The binder covers a largely hydrophobic face of a Gfo/Idh/MocA family oxidoreductase from Bacillales. Strands rich in leucine and isoleucine form much of this face, with helix residues, loops and the N-terminus adding polar and charged groups. The target sequence may be just one domain of the enzyme, and the binder is a nanobody (VHH).

Target: MLTIAFIGFGKSVVNYHLPYIERRSNIRVKSIFRREEDRIGDTDRENWYPSIHFTTTLQDVLQDSEIDLIVVSTHVDSHAHYAKLALKAGKHVLVEKPFTSLVEEAEEIFAIAKEKNLIAMSNQNRRYALENRVV

Starting nanobody: QVQLQESGGGLVQPGGSLRLSCAASGSILLILISGWYRQTPGNQRELVATIYLGGSTEYADSLKGRFTISRENAENTVYLQMNSLKPEDTAIYYCKYGIITSSRMLIDYWGQGTQVTVSS

Structure prediction before any mutation:
């Protein structure tokens, strides 16, 4: 069983990630973290997924030993912050496009991933991902 | 496109061992699930073993203790160690990867297969 959590609950999670994951019996989404401000006037969509634990407490995701992979699906300004936290918690991380705002942020993420023998990836394609993610 | 290359098949005597490998190449973002299947003449492919990104493994009940799946993350390669081989293990062995690509969330790819023959 592969266990995934999301940091962020935007349109890409609902439209492109969850529909494909739900078709598989050997992958699950356990938790989705949202900031409290992002839930204002926007909680009805959470009811579509009764088996997913929606939380505003980030440590529910980071400290859960069952979670293998964290997908960061937030605004770009927070990508590096959440990616580093996921890696420091011993989780593989996939960051939705764009990977980071700054080159220095990307370098920090890859350094932590290398030190911990973890994967840090962007779903941003060929131009960035293949040549750079092994550094 | 992603391509899978199996290797390590061949002819072996009963009680022998083989190590299959499956290397993935191409436009790969992330490999979430890898596995081995086998097919005997006249039958459907059956699951042998699965390894997940988090390192957990699952095996077909009939193969417990004889076969071990493992993964080399740096090389996008999955292995099947087969010990104490029996004539009934004679089959074509296929690897299967569930991969996130840049254009789609999760796509399955199959290898072309490698023959394992255990002499009777």
């Amino acid at each position: 069983m592969l266990t995934i959590a999301f940091i962020g609950f935007g349109k890409s999670v609902v439209n492109y990630h969850l529909p494909y994951i739900e078709r598989r019996s050997n992958i699950r989404v356990k938790s989705i973290f949202r900031r409290e401000e992002d839930r204002i006037g926007d909680t009805d969509r959470e009811n579509w997924y009764p088996s997913i634990h929606f939380t505003t407490t980030l440590q529910d995701v980071l400290q859960d030993s069952e979670i293998d992979l964290i997908v960061v699906s937030t605004h770009v300004d927070s990508h590096a912050h959440y990616a580093k936290l996921a890696l420091k918690a011993g989780k593989h991380v996939l960051v939705e496009k764009p990977f980071t705002s700054l080159v220095e942020e990307a370098e920090e993420i890859f350094a932590i991933a290398k030190e911990k023998n973890l994967i840090a990836m962007s779903n941003q394609n060929r131009r960035y991902a293949l040549e750079n993610r092994v550094v | 496109q992603v391509q899978l290359q199996e290797s390590g098949g061949g002819l072996v005597q009963p009680g022998g061992s083989l190590r299959l490998s499956c290397a993935a190449s191409g436009s790969i973002l992330l490999i979430l699930i890898s596995g081995w299947y086998r097919q005997t003449p006249g039958n459907q492919r059956e699951l042998v073993a699965t390894i997940y990104l988090g390192g957990s493994t699952e095996y077909a009940d009939s193969l417990k203790g004889r076969f071990t799946i493992s993964r080399e993350n740096a090389e996008n390669t999955v292995y099947l160690q087969m010990n104490s081989l029996k004539p009934e293990d004679t089959a074509i062995y296929y690897c299967k990867y569930g991969i996130i690509t840049s254009s789609r969330m999760l796509i399955d790819y199959w290898g072309q297969g490698t023959q394992v023959t255990v002499s009777s």

Every structure and binding outcome here is computed, and none is measured. Numbering runs sequentially along each chain rather than by an antibody scheme.

At the start, the binder's CDR1 rests Leu29 on target Asn123, Leu30 on Ile119, Leu32 on Leu2 and Ile33 on Ile27. In CDR2, Tyr52 and Glu58 meet the target's N-terminus while Leu53 lies on the strands. In CDR3, Met105 touches target Tyr20, and Leu106 and Asp108 engage target Arg24. All mutations are in the binder, and each trial builds on the running best.

Trial 1 is Arg104→Phe in CDR3, where the arginine has no stable contact with the target. The variant's predicted hold on the target is stronger, and it becomes the running best. The new ring lies against target His17, Val71, Leu94, Glu96 and Asn123. The likely gain is that an idle position now engages a patch of mixed polar and nonpolar residues.

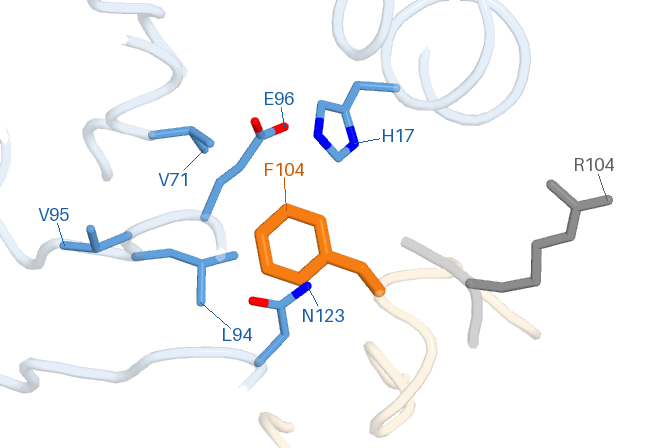
Arg104→Phe, with the old binder laid onto the new pose, showing the old side chain in gray, the new one in orange and target residues including His17, Leu94 and Asn123 in blue. Throughout, dashed lines are the polar contacts of just the one model drawn; some don't hold up in repeat predictions, and the text doesn't count them.

Trial 2 combines Leu29→Gly and Leu53→Phe. Leu29 now touches target Met121, Ser122 and Asn123, and Leu53 touches target Leu69, His92 and Ile119. The variant is expected to lose much of its affinity, and it cannot be placed reliably on the target. Glycine removes a packing side chain and phenylalanine adds bulk against the strands, so either could be responsible.

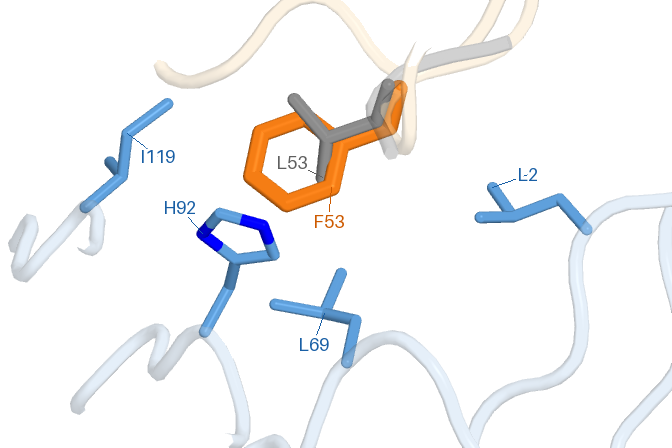
Leu53→Phe beside target Leu2, Leu69, His92 and Ile119.

Trial 3 is Met105→Val, at the CDR3 residue that leans on target Tyr20. Predicted binding stays about the same, and methionine is kept. Valine reaches the same tyrosine, which suggests that a shorter hydrophobic side chain is enough for this contact.

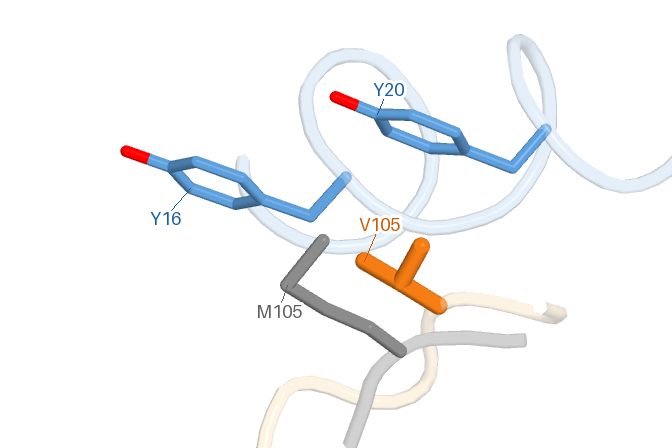
Met105→Val with target Tyr16 and Tyr20.

Trial 4 is Tyr52→Asn in CDR2. The tyrosine lies across target Met1, Leu2 and Asn26 and hydrogen-bonds to the Met1 backbone. Here the mutation keeps computed binding roughly steady, and the running best stands. Asparagine retains only the Leu2 contact. Meanwhile binder Leu53 trades target Ile119 for Leu2, binder Leu29 leaves Ser122, and binder Ser102 gains a backbone hydrogen bond to Asn123. The new contacts may offset the lost ones.

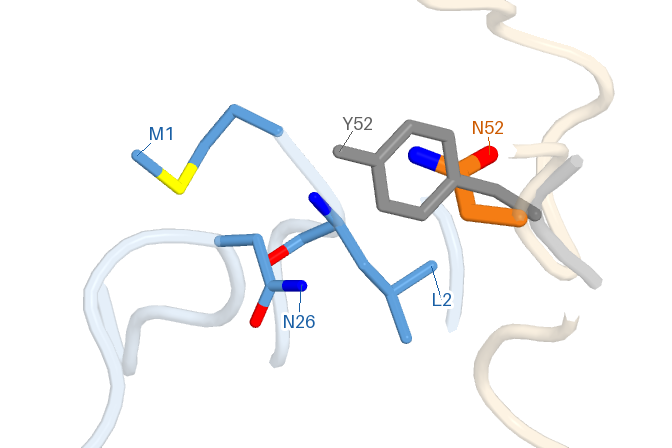
Tyr52→Asn with target Met1, Leu2 and Asn26.

Trial 5 is Asp108→Asn, at the CDR3 aspartate that forms a salt bridge with target Arg24. The modelled hold on the target is far weaker, with no dependable binding geometry. Asparagine has nearly the shape of aspartate but no charge, so the charge pairing with Arg24 is probably an important anchor.

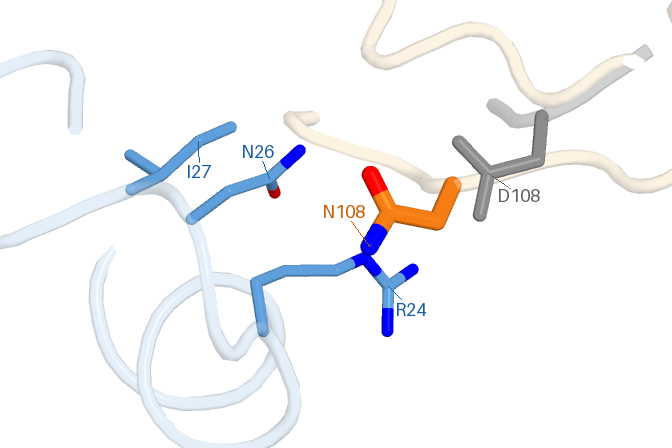
Asp108→Asn with target Arg24, Asn26 and Ile27.

Trial 6 is Phe104→Trp, enlarging the ring that meets target His17, Val71, Leu94, Glu96 and Asn123. The variant is predicted to keep about the affinity of the running best, so phenylalanine stays. Tryptophan touches the same residues, while a few contacts elsewhere lapse, including the hydrogen bond from binder Tyr52 to target Met1. The site seems to accept extra bulk without rewarding it.

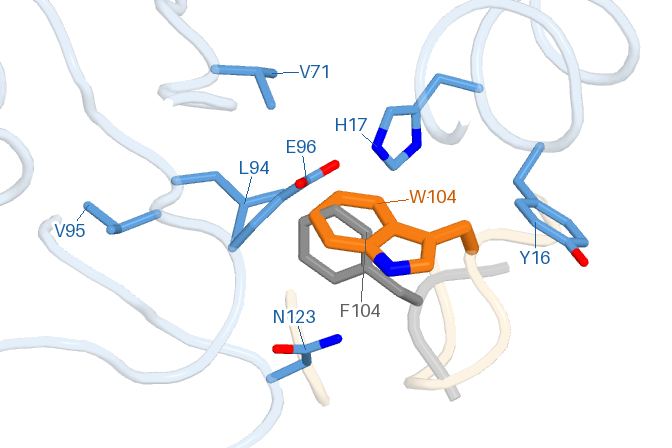
Phe104→Trp among target His17, Val71, Leu94, Glu96 and Asn123.

Trial 7 pairs Tyr52→Val with Leu106→Ala. Tyr52 covers target Met1, Leu2 and Asn26, and Leu106 rests against target Arg24. Binding probably deteriorates, according to the prediction. In a shifted pose, valine keeps Leu2 and Asn26 but loses Met1 and its hydrogen bond. Alanine touches target Tyr20 instead of Arg24, and binder Met105 loses that tyrosine. New contacts, including a hydrogen bond from binder Thr50 to target Asn26, apparently fail to compensate, though the cost cannot be assigned to either mutation alone.

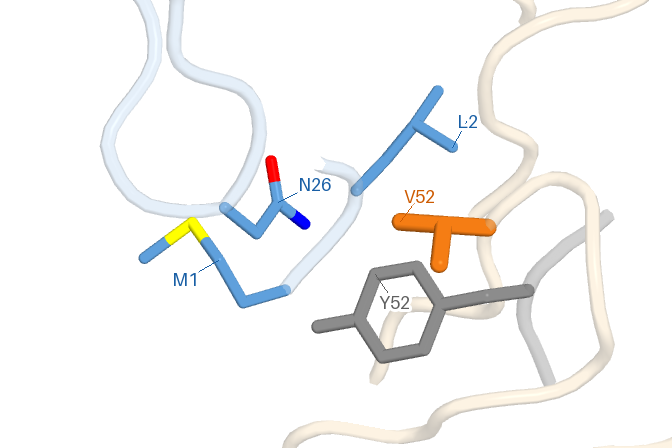
Tyr52→Val with target Met1, Leu2 and Asn26.

Trial 8 is Tyr52→Trp, again at the ring that covers the target's N-terminus and Asn26. Here the mutation sharply lowers predicted binding, and no trustworthy pose emerges. The larger indole may not fit where tyrosine does, but without a pose that remains a guess.

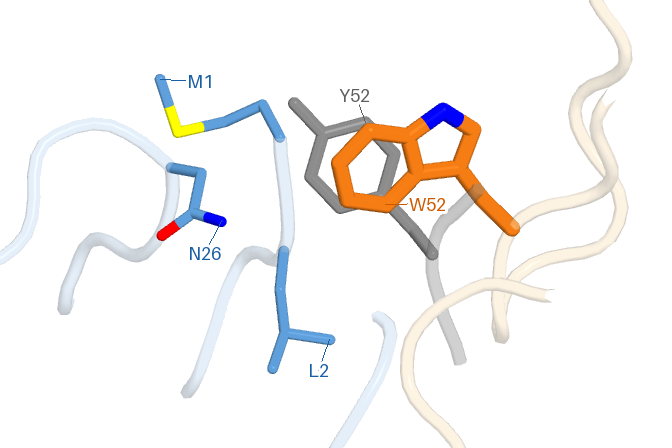
Tyr52→Trp with target Met1, Leu2 and Asn26.

Trial 9 combines Gly26→Trp with Leu53→Phe. The binder's Gly26, in CDR1, makes no lasting contact, whereas Leu53 sits on target Leu69, His92 and Ile119. The computed hold is much weaker, and the binder's placement is uncertain. Suspicion falls on Phe53 because trial 2 shares it, although replacing a loop glycine with tryptophan could also distort CDR1.

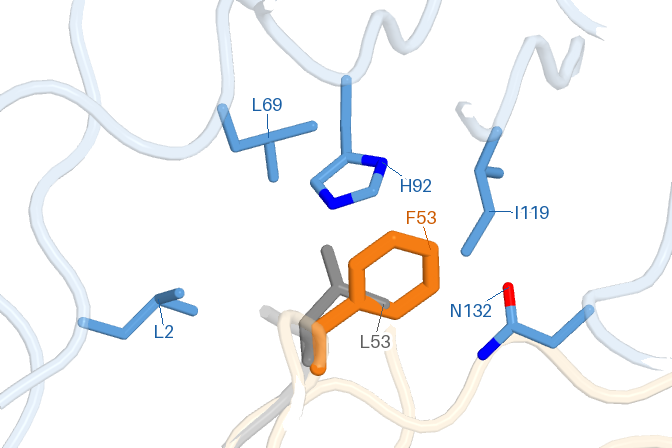
Leu53→Phe, with the variant laid onto the earlier pose, near target Leu69, His92 and Ile119.

Trial 10 is Leu106→Ile, at the CDR3 leucine that rests against target Arg24. The variant is expected to gain affinity, and it becomes the running best, carrying Phe104 and Ile106. Isoleucine keeps Arg24 and adds target Ile21. The pose shifts, taking binder Ile33 off target Asn26 and binder Leu53 off target Ile119. Since the two side chains are the same size, the benefit probably comes from shape, with a branch nearer the backbone fitting better beside the helix.

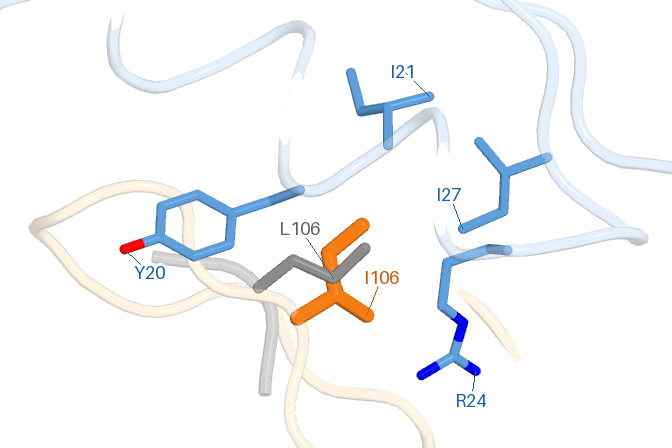
Leu106→Ile with target Tyr20, Ile21, Arg24 and Ile27.

Trial 11 is Tyr52→His, where tyrosine still contacts target Met1, Leu2 and Asn26 and bonds to the Met1 backbone. Predicted binding deteriorates badly, leaving no reliable pose to inspect. An aromatic ring alone is evidently insufficient. The contacts do not explain why asparagine is tolerated on the earlier design while histidine is so costly on this one.

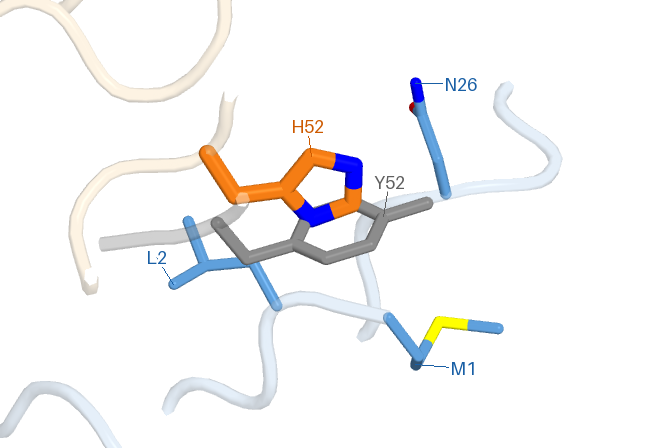
Tyr52→His with target Met1, Leu2 and Asn26.

Trial 12 is Phe104→Gln. In the current pose the ring touches target His17, Leu94, Glu96 and Asn123. Here the mutation greatly lowers modelled binding. Glutamine touches and hydrogen-bonds to His17 but gives up the rest of the patch. Binder Leu29 also loses target Asn123, and binder Ile106 loses target Ile21. Holding His17 alone seems a poor substitute for spanning the site.

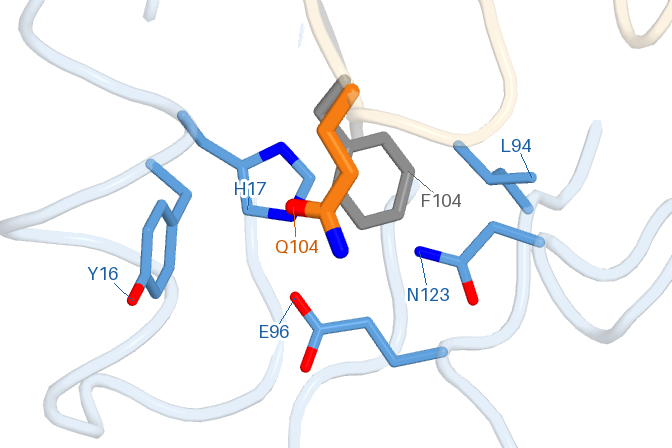
Phe104→Gln with target Tyr16, His17, Leu94, Glu96 and Asn123.

Trial 13 combines Leu32→Val with Leu53→Phe. Leu32 touches target Leu2, and Leu53 lies on target Leu69 and His92, with a backbone hydrogen bond to the latter. The predicted hold is far weaker. Valine keeps Leu2, but the pose moves and phenylalanine ends up on target Leu2 and Asp68, away from the leucine's partners. Contacts with target Asn123, Ile27 and Met1 are lost elsewhere as others form. Every variant containing Phe53 has fared much worse, which suggests that the ring does not fit, though it is never tested alone.

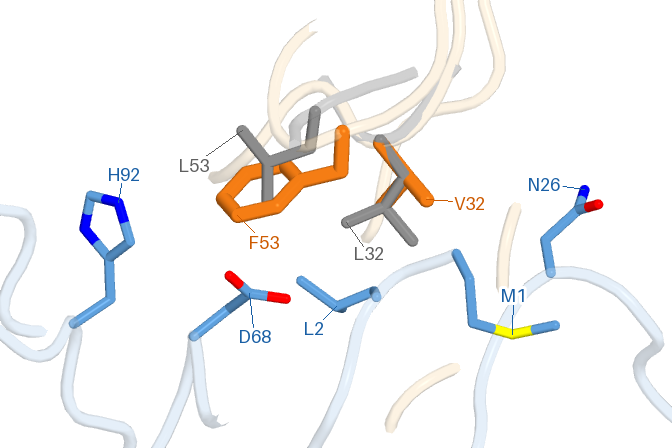
Leu53→Phe and Leu32→Val, with the old binder laid onto the new pose, near target Leu2, Asp68 and His92.

Trial 14 is Ile28→Leu, at a CDR1 residue that only grazes target Leu130 and Arg133. The variant is expected to roughly match the affinity of the running best, and it is not carried forward. The pose shifts and leucine brushes target Arg126, while binder Leu30 gains target Leu94 and binder Leu29 loses Asn123. Position 28 looks too peripheral for this swap to matter.

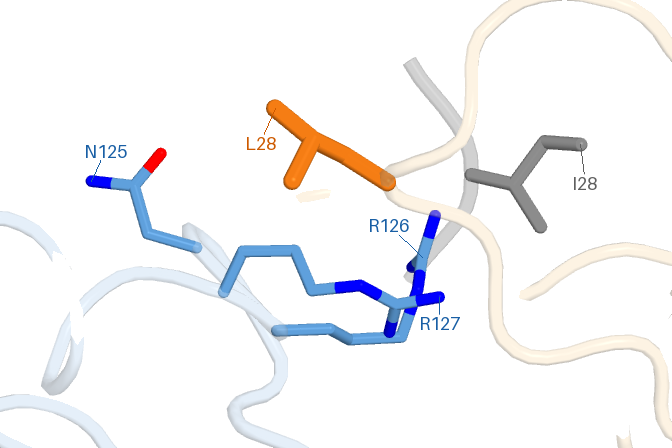
Ile28→Leu, with the old binder laid onto the new pose, near target Asn125, Arg126 and Arg127.

Trial 15 is Leu30→Ile, at the CDR1 leucine lying on target Leu69 and Ile119. Binding probably deteriorates, going by the model. Isoleucine leaves both for target Met121, binder Leu29 loses Asn123, and binder Phe104 loses target Glu96 and Asn123. Moving the branch point seems to spoil the fit on these strands, with effects that reach CDR3.

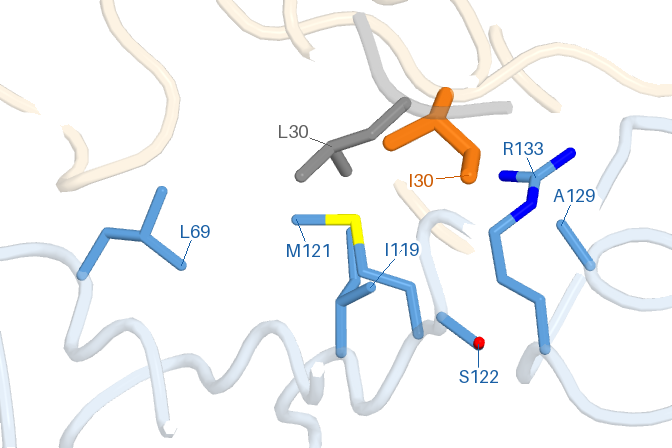
Leu30→Ile near target Leu69, Ile119 and Met121.

Trial 16 is Ser56→Ile, at a CDR2 serine in faint contact with target Met1. Here the mutation lowers predicted binding. Isoleucine finds no steady partner. Binder Ile33 and Leu53 regain target Asn26 and Ile119 respectively, but the binder's Lys96 now lies close to target Arg24. Repulsion between those positive charges, or a greasy side chain left exposed, could account for the loss.

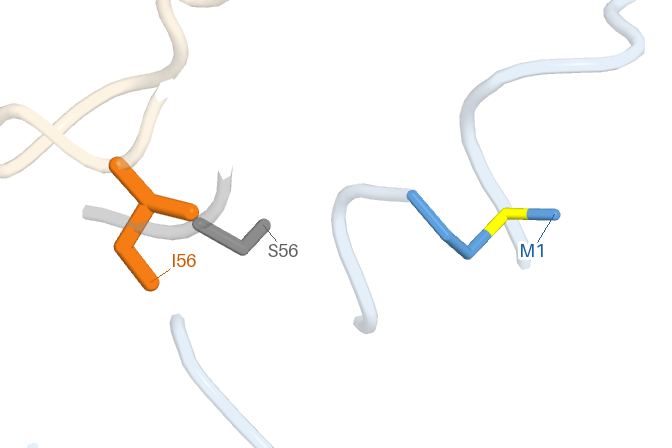
Ser56→Ile with target Met1.

Trial 17 is Leu30→Gln, again at the leucine on target Leu69 and Ile119. The computed hold on the target is weaker. In a shifted pose, glutamine touches target Ile119 and Met121 but misses Leu69. Binder Leu29 loses Asn123, and binder Ile106 exchanges its Ile21 contact for a backbone hydrogen bond to target Tyr20. Both replacements at position 30 lose Leu69, so leucine's particular shape probably matters along with its hydrophobicity.

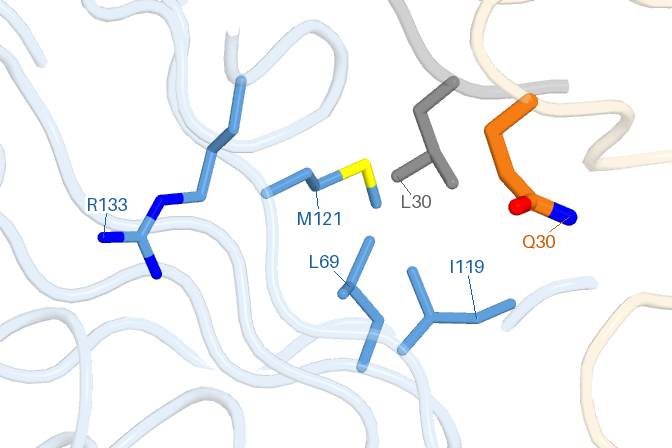
Leu30→Gln with target Leu69, Ile119, Met121 and Arg133.

Trial 18 combines Gly98→Ala and Phe104→Asn in CDR3. The glycine has no stable contact, and the phenylalanine touches target His17, Leu94, Glu96 and Asn123. The variant is predicted to gain affinity, and it becomes the running best. Asparagine hydrogen-bonds to target His17, Asn123 and the backbone of Tyr16, and it lies against His17 and Tyr20. Alanine just brushes target Arg24, and binder Ile33 recovers target Asn26. The shorter amide may line up with polar partners that glutamine misses. Alanine could also help by stiffening the loop, so neither mutation can take sole credit.

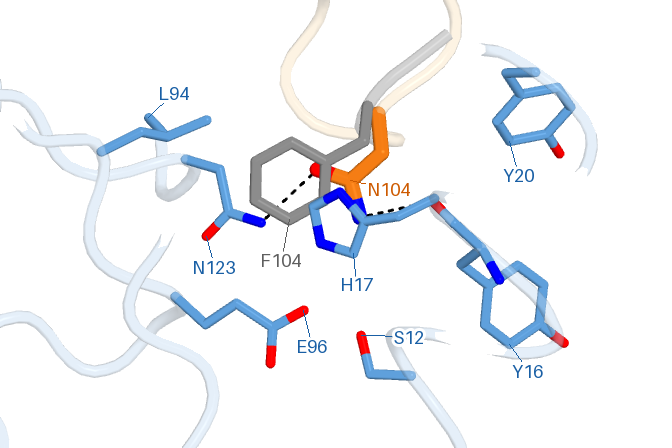
Phe104→Asn among target Tyr16, His17, Tyr20 and Asn123.

That variant is the best overall. It differs from the start by Gly98→Ala, Arg104→Asn and Leu106→Ile, and it is predicted to bind far better, with a confidently modelled interface.

Final nanobody: QVQLQESGGGLVQPGGSLRLSCAASGSILLILISGWYRQTPGNQRELVATIYLGGSTEYADSLKGRFTISRENAENTVYLQMNSLKPEDTAIYYCKYAIITSSNMIIDYWGQGTQVTVSS

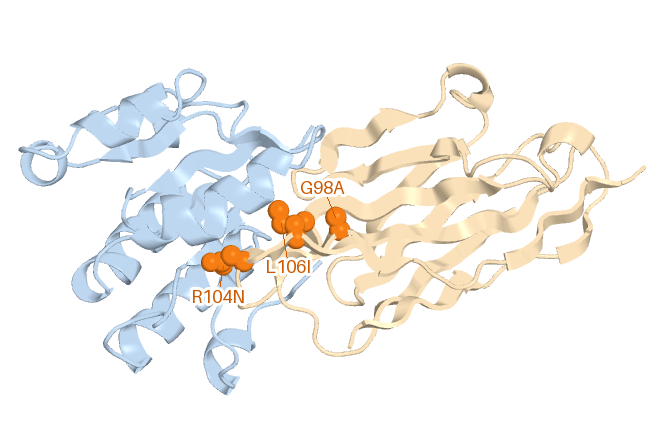
The whole final complex, with the target in pale blue, the binder in pale orange and the side chains that differ from the start as orange spheres.

Against this target, the predictions favor well-fitted aliphatic side chains over the strands. That means leucine at binder position 30 for target Leu69 and Ile119, and probably leucine at 53 for target Leu69 and His92, supported by binder Leu29, Leu32 and Ile33. Binder Tyr52 and Glu58 hold the target's N-terminal backbone, and asparagine is the only replacement at 52 seen to be tolerated.

In CDR3, they favor a negative charge at 108 for target Arg24, isoleucine at 106 for target Ile21 and Arg24, and methionine or valine at 105 for target Tyr20. Position 104 does best with a side chain that links target His17 and Asn123, either an aromatic ring or, in the best design, a hydrogen-bonding asparagine accompanied by Ala98.

The predictions argue against neutralizing binder Asp108, and against tryptophan or histidine at 52, glutamine or arginine at 104, isoleucine or glutamine at 30, isoleucine at 56 and probably phenylalanine at 53. Even conservative swaps need checking site by site, since leucine to isoleucine raises predicted binding at 106 and lowers it at 30.